# Replacements in an antibody Fv modelled against a Prochlorococcus glutaredoxin family protein

The starting design was an antibody Fv that sat against loops and neighbouring helices and strands of a glutaredoxin family protein from an unclassified Prochlorococcus. All structures were computed, so every effect on binding described here is a prediction and not a measurement.

Target, possibly a single domain of the protein: MAAFSLVLYTRKGCCLCEGLEKKLRELKLNKVTPQLSLRVVDIDHQLTPADVRERYNLEVPVMCIGPSDSLHKLIPLPRVSPRLNGEGLLKWLQKTCLNALESF

Starting Fv: VH: EVQLVESGGGLVQPGGSLRLSCAASGFTLNEYSMHWVRQAPGKGLEWVASITVYLDSTSYADSVKGRFTISADTSKNTAYLQMNSLRAEDTAVYYCAREDDSVDTPHNGFDYWGQGTLVTVSS VL: DIQMTQSPSSLSASVGDRVTITCRASQSSTKLFAWYQQKPGKAPKLLIYSASTLQSGVPSRFSGSRSGTDFTLTISSLQPEDFATYYCQQFNIRTGLWTFGQGTKVEIK

The two are predicted to dock like this:
Amino acid sequence: MAAFSLVLYTRKGCCLCEGLEKKLRELKLNKVTPQLSLRVVDIDHQLTPADVRERYNLEVPVMCIGPSDSLHKLIPLPRVSPRLNGEGLLKWLQKTCLNALESF
Amino acid sequence: EVQLVESGGGLVQPGGSLRLSCAASGFTLNEYSMHWVRQAPGKGLEWVASITVYLDSTSYADSVKGRFTISADTSKNTAYLQMNSLRAEDTAVYYCAREDDSVDTPHNGFDYWGQGTLVTVSS
Amino acid sequence: DIQMTQSPSSLSASVGDRVTITCRASQSSTKLFAWYQQKPGKAPKLLIYSASTLQSGVPSRFSGSRSGTDFTLTISSLQPEDFATYYCQQFNIRTGLWTFGQGTKVEIK
Repeated sequence: MAAFSLVLYTRKGCCLCEGLEKKLRELKLNKVTPQLSLRVVDIDHQLTPADVRERYNLEVPVMCIGPSDSLHKLIPLPRVSPRLNGEGLLKWLQKTCLNALESF
Repeated sequence: EVQLVESGGGLVQPGGSLRLSCAASGFTLNEYSMHWVRQAPGKGLEWVASITVYLDSTSYADSVKGRFTISADTSKNTAYLQMNSLRAEDTAVYYCAREDDSVDTPHNGFDYWGQGTLVTVSS
Repeated sequence: DIQMTQSPSSLSASVGDRVTITCRASQSSTKLFAWYQQKPGKAPKLLIYSASTLQSGVPSRFSGSRSGTDFTLTISSLQPEDFATYYCQQFNIRTGLWTFGQGTKVEIK
């Protein structure tokens, strides 16, 4: 089990969301430190709280990090450049997640 | 008006099982994180388990991991704590509590609590 | 593991007194910190969250502060309804664990 989860907030029809999700699923997230697993949340799903939808309505895609065993507190991550992919994106994620956890 | 009502406590022998319920009213369960907190007689508070429904996320204290299961039924607006392999040290009043974790600040406290249900594990 | 040391374990005070209760975290500061009041036979009541933010409906005589790893609950002028046990609470975002202090009983002098 990965120690942390990368939570991606998305919406159907969001091209930037779809592009980022594809890139993330192609990465070896279980091979980085901290070890990451991907969780995707549709902000329009019936169970998603209304205030989460309102908060991220114009912000998706939004990435957050939290402990995989306890996702009720999440730290938002900086926005990623759409130009990053492959190993560049993976290195950016590793640094950004470690910085978020340290700074919190 | 927000209300949480625990039920299902009682006397049970060591090794037995019990299921606690936390019926919520005045809010929709999936909008908040829900927690179980216990208090042994004459002792302090101990966090037991948490659930955040929309994230499909559960967490447990080490003292109960593998024995207790937290769950929720959103159609009944009710959270549950399934307690298996009960031990004498599990004897406590069990509270359910709500936490607002849906805004941009990373932490809210447990803002509403039920009145608790007593679980006694004794031979 | 973050351990919480709450002090004192009990105190006696008179109505009108200024009361201060401290929790010390063994490591790492976190802003994910709360204070609760509990009266005998009742559920806990949230007073302070995020170390220093007053919960809605809680009297302004209650305040919370943080200095490093020390977290303090202050009651500026103790009232008869404030005789209770007080608990601090912390969430460790790196481990996902909640921890309560052992409690401070505030008794009438």

Numbering is sequential along each chain. Binder residues are marked VH or VL, and unmarked residues belong to the target.

The target's Ser70–Lys73 loop lay at the centre of the interface. VH Ser33, VH Thr52, VL Phe91 and VL Trp98 surrounded His72, while VH Glu99 formed a salt bridge with Lys73. On one side, CDR-H2 reached Tyr9, Arg39 and the Leu47–Pro49 stretch. On the other, the VL loops met Leu101 and Phe104. Each variant was built on, and compared with, the best design up to that point, called the incumbent.

## VH Ser59Lys/Asn108Met

With VH Ser59Lys/Asn108Met, predicted affinity fell sharply. VH Ser59, in CDR-H2, had rested against Ser70, and VH Asn108, in CDR-H3, had only grazed Lys73. The variant could not be placed reliably, so its contacts were unknown. A long, charged lysine may have crowded the Ser70 loop, although the methionine could also have contributed.

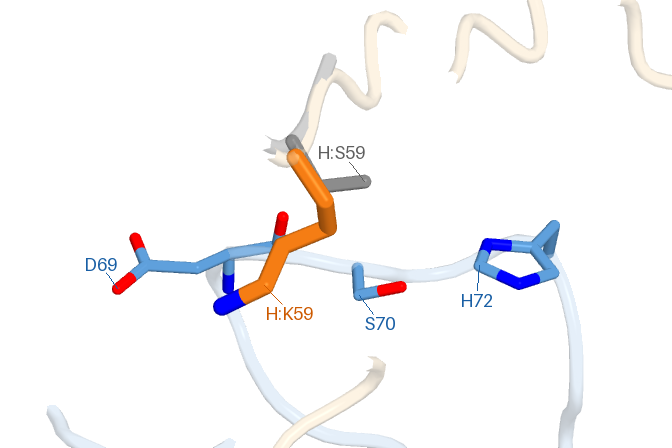
VH Ser59Lys near target Asp69, Ser70 and His72, with the variant laid onto the earlier pose (old side chain gray, new side chain orange, target residues blue). Throughout, dashed lines are the polar contacts of just the one model drawn; a bond that most other predictions lack is treated as absent in the text.

## VH Ser50Phe/Ser57Tyr

The double replacement VH Ser50Phe/Ser57Tyr came out far behind in the prediction. Of these CDR-H2 serines, VH Ser50 had made no persistent contact, whereas VH Ser57 had lain against Leu71 and hydrogen-bonded to its backbone. No dependable pose emerged. Aromatic rings need much more room than serines, and either might have obstructed the close approach to the target loop.

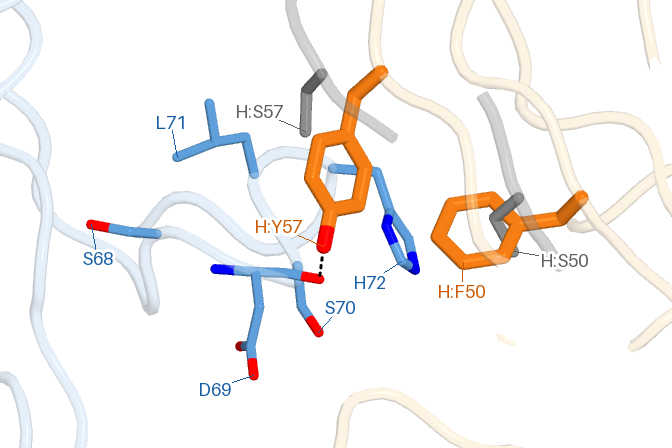
VH Ser57Tyr and VH Ser50Phe beside target Ser68, Asp69, Ser70, Leu71 and His72.

## VH Tyr54Leu/Ser59Ile

VH Tyr54Leu/Ser59Ile made the modelled interaction much weaker and left the binding position uncertain. VH Tyr54, in CDR-H2, had hydrogen-bonded to Tyr9 while nestling among Val41, Leu47, Thr48 and Pro49. Leucine is hydrophobic but lacks both the flat ring and the hydroxyl. Isoleucine also put a branched, nonpolar group where VH Ser59 had met Ser70, and the two effects could not be separated.

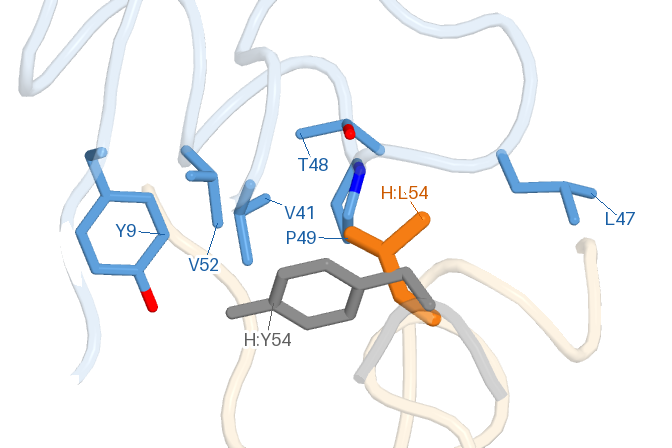
VH Tyr54Leu, laid onto the earlier pose, among target Tyr9, Val41, Leu47, Thr48, Pro49 and Val52.

## VH Ser59Asp/His107Arg

The variant carrying VH Ser59Asp/His107Arg was greatly inferior by the score. VH His107, in CDR-H3, had only brushed Lys73, whereas VH Ser59 had sat directly against Ser70. The new arrangement was too uncertain to interpret. Since positive, nonpolar and negative residues at VH 59 had all accompanied large losses, a need for a small, neutral side chain seemed plausible, though none had been tested alone.

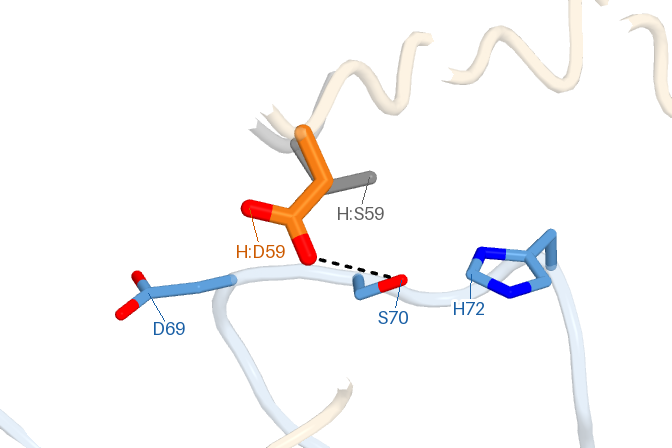
VH Ser59Asp near target Asp69, Ser70 and His72.

## VH Ser59His/VL Gly96Ile

Predicted affinity fell steeply for VH Ser59His/VL Gly96Ile, which had no well-defined pose. VL Gly96, in CDR-L3, had skimmed Pro67 and Ser70, so both replacements added bulk beside Ser70. Glycine also permits backbone angles that isoleucine disfavors. Crowding or a distorted CDR-L3 could therefore have accounted for the loss.

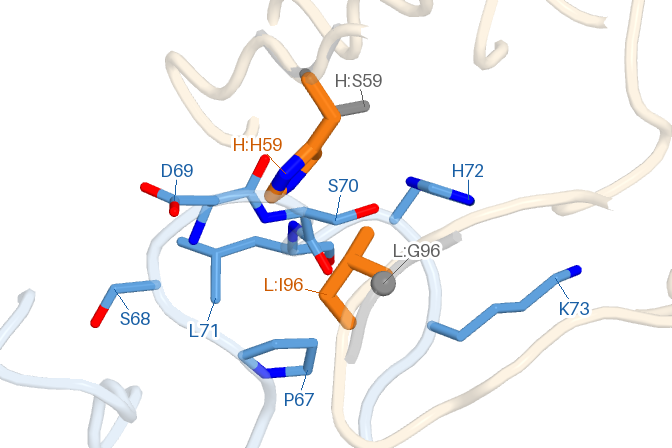
VH Ser59His and VL Gly96Ile, laid onto the earlier pose, beside target residues Pro67 through Lys73.

## VH Thr52Asp/VL Arg94Leu

For VH Thr52Asp/VL Arg94Leu, the modelled interaction became far weaker. VH Thr52, in CDR-H2, had leaned on His72, and VL Arg94, in CDR-L3, had hydrogen-bonded to the backbone of Leu101. The variant did not settle into a trustworthy pose. Aspartate may have been costly to bury in the His72 pocket, and a leucine side chain cannot donate a hydrogen bond, but neither explanation was isolated.

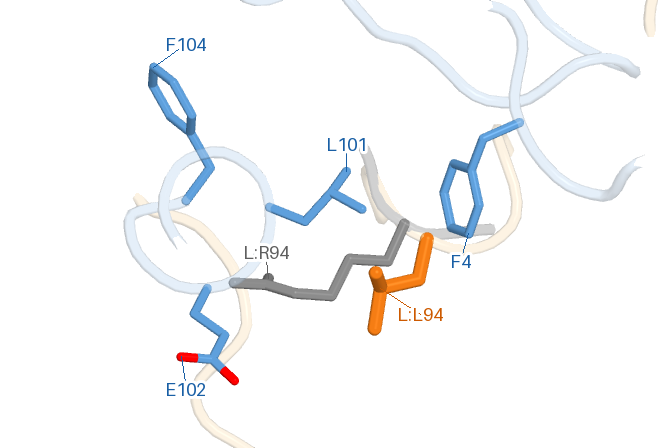
VL Arg94Leu near target Phe4, Leu101, Glu102 and Phe104.

## VH Tyr54Arg/Asp100Glu

VH Tyr54Arg/Asp100Glu finished well behind the incumbent in the prediction, without a reliable placement. VH Asp100, in CDR-H3, had had no lasting contact with the target, and glutamate preserved its charge. The likelier cause was the exchange of VH Tyr54 for a flexible cation in the largely nonpolar patch around Val41 and Pro49. As with leucine, the ring and its hydroxyl were gone.

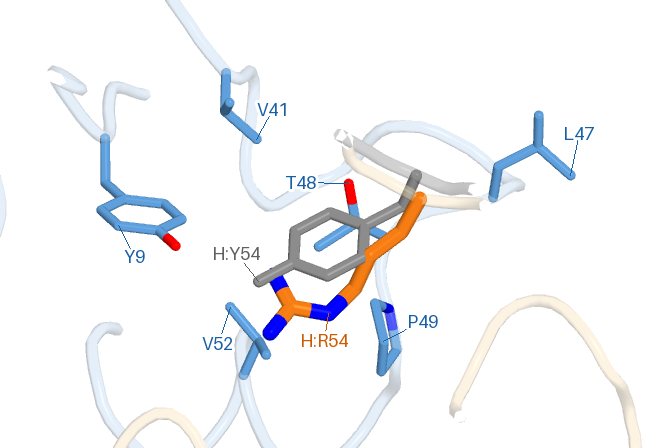
VH Tyr54Arg, laid onto the earlier pose, among target Tyr9, Val41, Leu47, Thr48, Pro49 and Val52.

## VH Asn108Phe/VL Arg94Gln

VH Asn108Phe/VL Arg94Gln left predicted affinity essentially unchanged. VH Phe108 pressed against Lys73, which the asparagine had only grazed. VL Gln94 lost the hydrogen bond to Leu101 and made just glancing contact with it and Phe4. Elsewhere, VH Asp104 came to rest against Arg55. Gains and losses may have cancelled, but the VL Arg94 bond was evidently not essential to the pose, which cast more suspicion on VH Thr52Asp in the earlier pair. The starting design remained the incumbent.

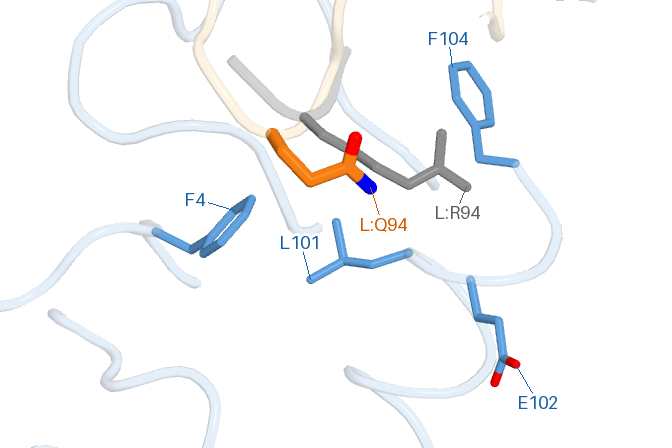
VL Arg94Gln near target Phe4, Leu101, Glu102 and Phe104.

## VH Leu55Ser/VL Ile93Leu

By the score, VH Leu55Ser/VL Ile93Leu was far inferior. VH Leu55, in CDR-H2, had packed against Leu71 and used its backbone to hydrogen-bond to Arg39. VL Ile93, in CDR-L3, had contacted Lys73 and Phe104. No clear pose was obtained. Serine could in principle keep the backbone bond but offers little nonpolar surface to Leu71, so it seemed the more drastic change, although leucine's different branching might also have mattered.

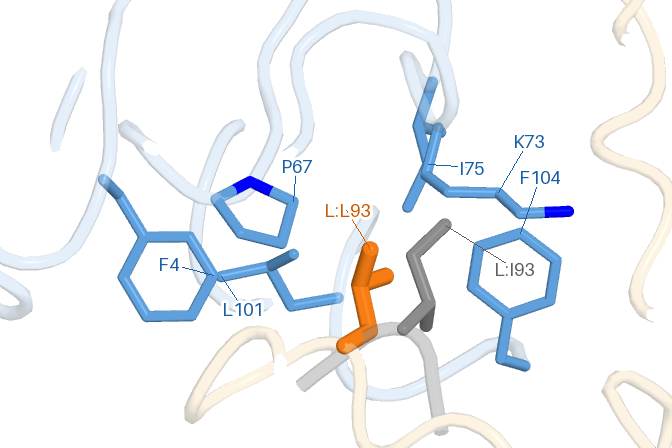
VL Ile93Leu among target Phe4, Pro67, Lys73, Ile75, Leu101 and Phe104.

## VH Ser102Lys/VL Ile93Ser

VH Ser102Lys/VL Ile93Ser brought a large fall in predicted affinity. VH Ser102, in CDR-H3, had hydrogen-bonded to Asp51. Lysine might have paired with that acid, but no credible pose was found to show it. Serine at VL 93 removed most of the hydrocarbon that had met Lys73 and Phe104, a plausible contributor to the loss.

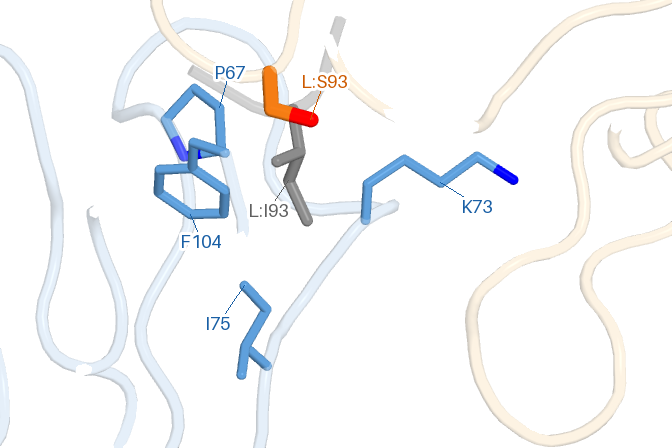
VL Ile93Ser near target Pro67, Lys73, Ile75 and Phe104.

## VH Asp56Glu/VL Phe91Tyr

With VH Asp56Glu/VL Phe91Tyr, the modelled interaction grew stronger. VH Glu56, in CDR-H2, stayed at the fringe of Arg39, as the aspartate had. In CDR-L3, VL Tyr91 kept the phenylalanine's packing against Lys73 but not against His72. Ser70 gained hydrogen bonds from VH Ser59 and the backbone of VL Gly96. These conservative changes may have seated the target loop more snugly, though neither could be credited alone. Both were carried forward in the new incumbent.

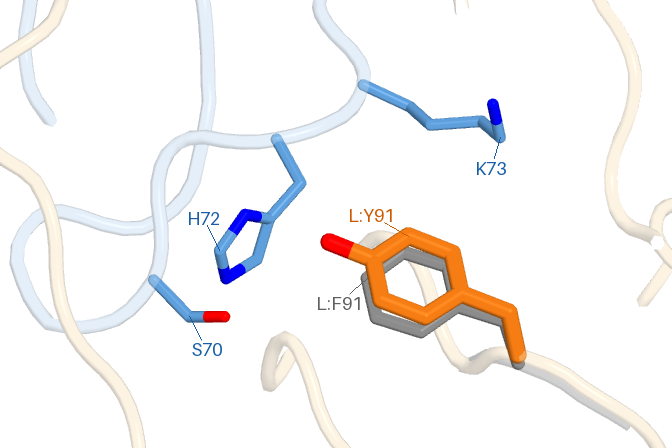
VL Phe91Tyr beside target Ser70, His72 and Lys73.

## VH Thr52Gln/Glu99Trp

VH Thr52Gln/Glu99Trp came out far behind the new incumbent in the prediction, and its placement was unresolved. VH Thr52 had by then been hydrogen-bonding to His72, and VH Glu99, in CDR-H3, had retained its salt bridge with Lys73. Glutamine may have been too long for the former role, while bulky, uncharged tryptophan could not fill the latter.

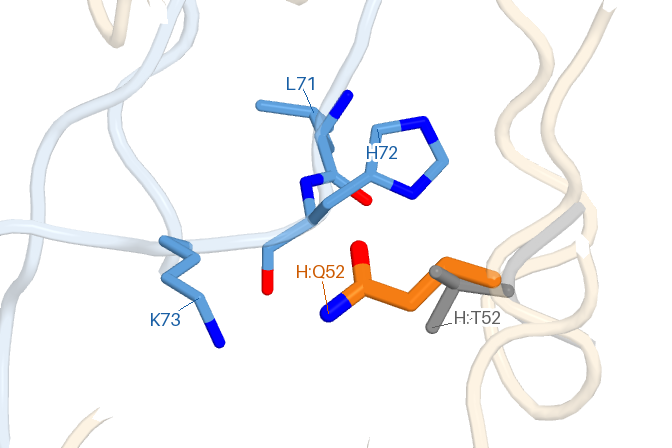
VH Thr52Gln, laid onto the earlier pose, near target Leu71, His72 and Lys73.

## VH Pro106Phe/His107Lys

Predicted affinity rose with VH Pro106Phe/His107Lys in CDR-H3. The proline had had no consistent partner, but VH Phe106 packed against the target's Phe104. VH Lys107 preserved the backbone hydrogen bond that the histidine had made to Lys73 in the incumbent. VH Ser33 and VH Glu99 gained hydrogen bonds to His72, and VH Thr105 gained one to the Leu74 backbone, while a salt bridge between VH Asp104 and Arg55 disappeared. The aromatic contact may have helped, as may releasing proline's constraint on the loop. This variant became the incumbent.

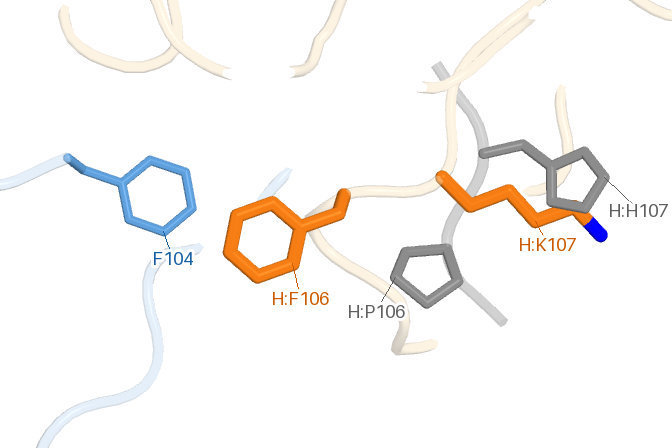
VH Pro106Phe and VH His107Lys near target Phe104, with the old binder laid onto the new pose.

## VH Lys107Tyr/VL Ile93Tyr

VH Lys107Tyr/VL Ile93Tyr was about level with the incumbent by the score. VL Tyr93 contacted Lys73, Ile75 and Phe104, just as the isoleucine had, suggesting that this site had room for a ring. VH Tyr107 lost the backbone bond to Lys73 and made only marginal contact. The VH Thr105 bond to Leu74 and the VH Phe106 packing on Phe104 also vanished. The contacts did not explain why these losses cost so little, and neither replacement was kept.

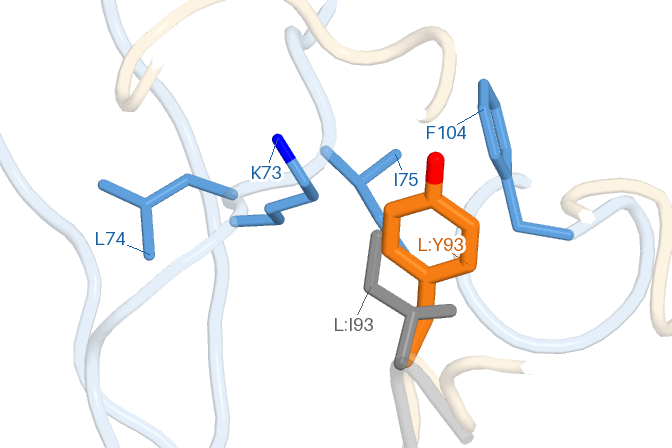
VL Ile93Tyr among target Lys73, Leu74, Ile75 and Phe104.

## VH Asp101Asn/VL Thr30Ser

VH Asp101Asn/VL Thr30Ser came out ahead in the prediction. In CDR-H3, the aspartate had lightly touched His72 and Lys73, and the neutral VH Asn101 brushed only His72. In CDR-L1, VL Ser30 grazed Phe104, against which the threonine had packed. VH Ser59 gained a hydrogen bond to His72, but those from VH Ser33 and VH Glu99 to His72 and from VH Thr105 to Leu74 were lost. These shifts offered no clear reason for the improvement. Both replacements were retained.

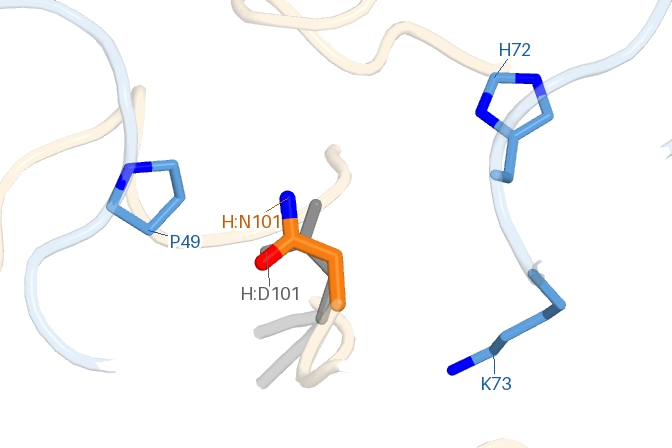
VH Asp101Asn near target Pro49, His72 and Lys73.

## The resulting design

The best design combined VH Asp56Glu/Asp101Asn/Pro106Phe/His107Lys with VL Thr30Ser/Phe91Tyr. It was far superior to the starting Fv by the score, and its interface was modelled with confidence.

Final Fv: VH: EVQLVESGGGLVQPGGSLRLSCAASGFTLNEYSMHWVRQAPGKGLEWVASITVYLESTSYADSVKGRFTISADTSKNTAYLQMNSLRAEDTAVYYCAREDNSVDTFKNGFDYWGQGTLVTVSS VL: DIQMTQSPSSLSASVGDRVTITCRASQSSSKLFAWYQQKPGKAPKLLIYSASTLQSGVPSRFSGSRSGTDFTLTISSLQPEDFATYYCQQYNIRTGLWTFGQGTKVEIK

In this model, the hydroxyl-bearing VL Tyr91 hydrogen-bonded to the Ser70 backbone, and VH Val103 lay against Val52, Arg55 and Tyr56. VH Asp100 hydrogen-bonded to Lys73 through its backbone but sat close to the like-charged Asp51.

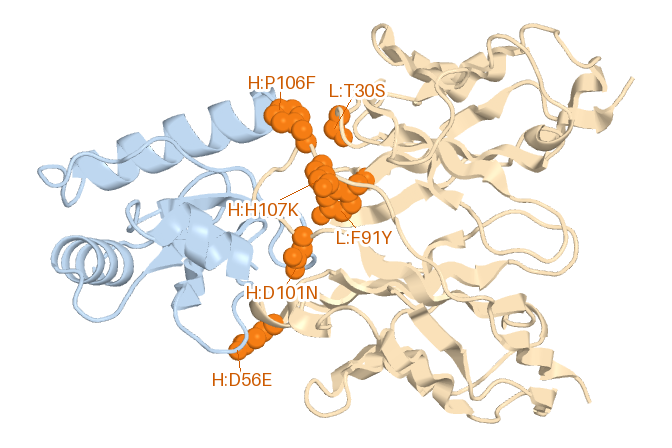
The whole final complex, with the target pale blue, the binder pale orange and side chains that differ from the start as orange spheres.

## What the predictions favored for this target

The predictions favored a close fit around Ser70–Lys73. Small hydroxyl residues at VH 52, 57 and 59 and glycine at VL 96 supplied hydrogen bonds, while VH Ser50 and VL Trp98 bordered His72. Lys73 was held by the acid of VH Glu99 and the ring of VL Tyr91. On one flank, the models favored VH Tyr54, with a ring for the nonpolar patch and a hydroxyl for Tyr9, and hydrophobic VH Leu55 against Leu71. On the other, they favored nonpolar surface against Phe104, from VH Phe106 and from isoleucine or tyrosine at VL 93.

The predictions argued against adding bulk or charge at the small CDR-H2 positions, enlarging VL Gly96, shrinking VH Leu55 or VL Ile93, and giving up VH Tyr54 or VH Glu99. Gains came instead from conservative replacements and from changes in CDR-H3. Because every variant carried a pair of replacements, these preferences remained inferences about the individual positions.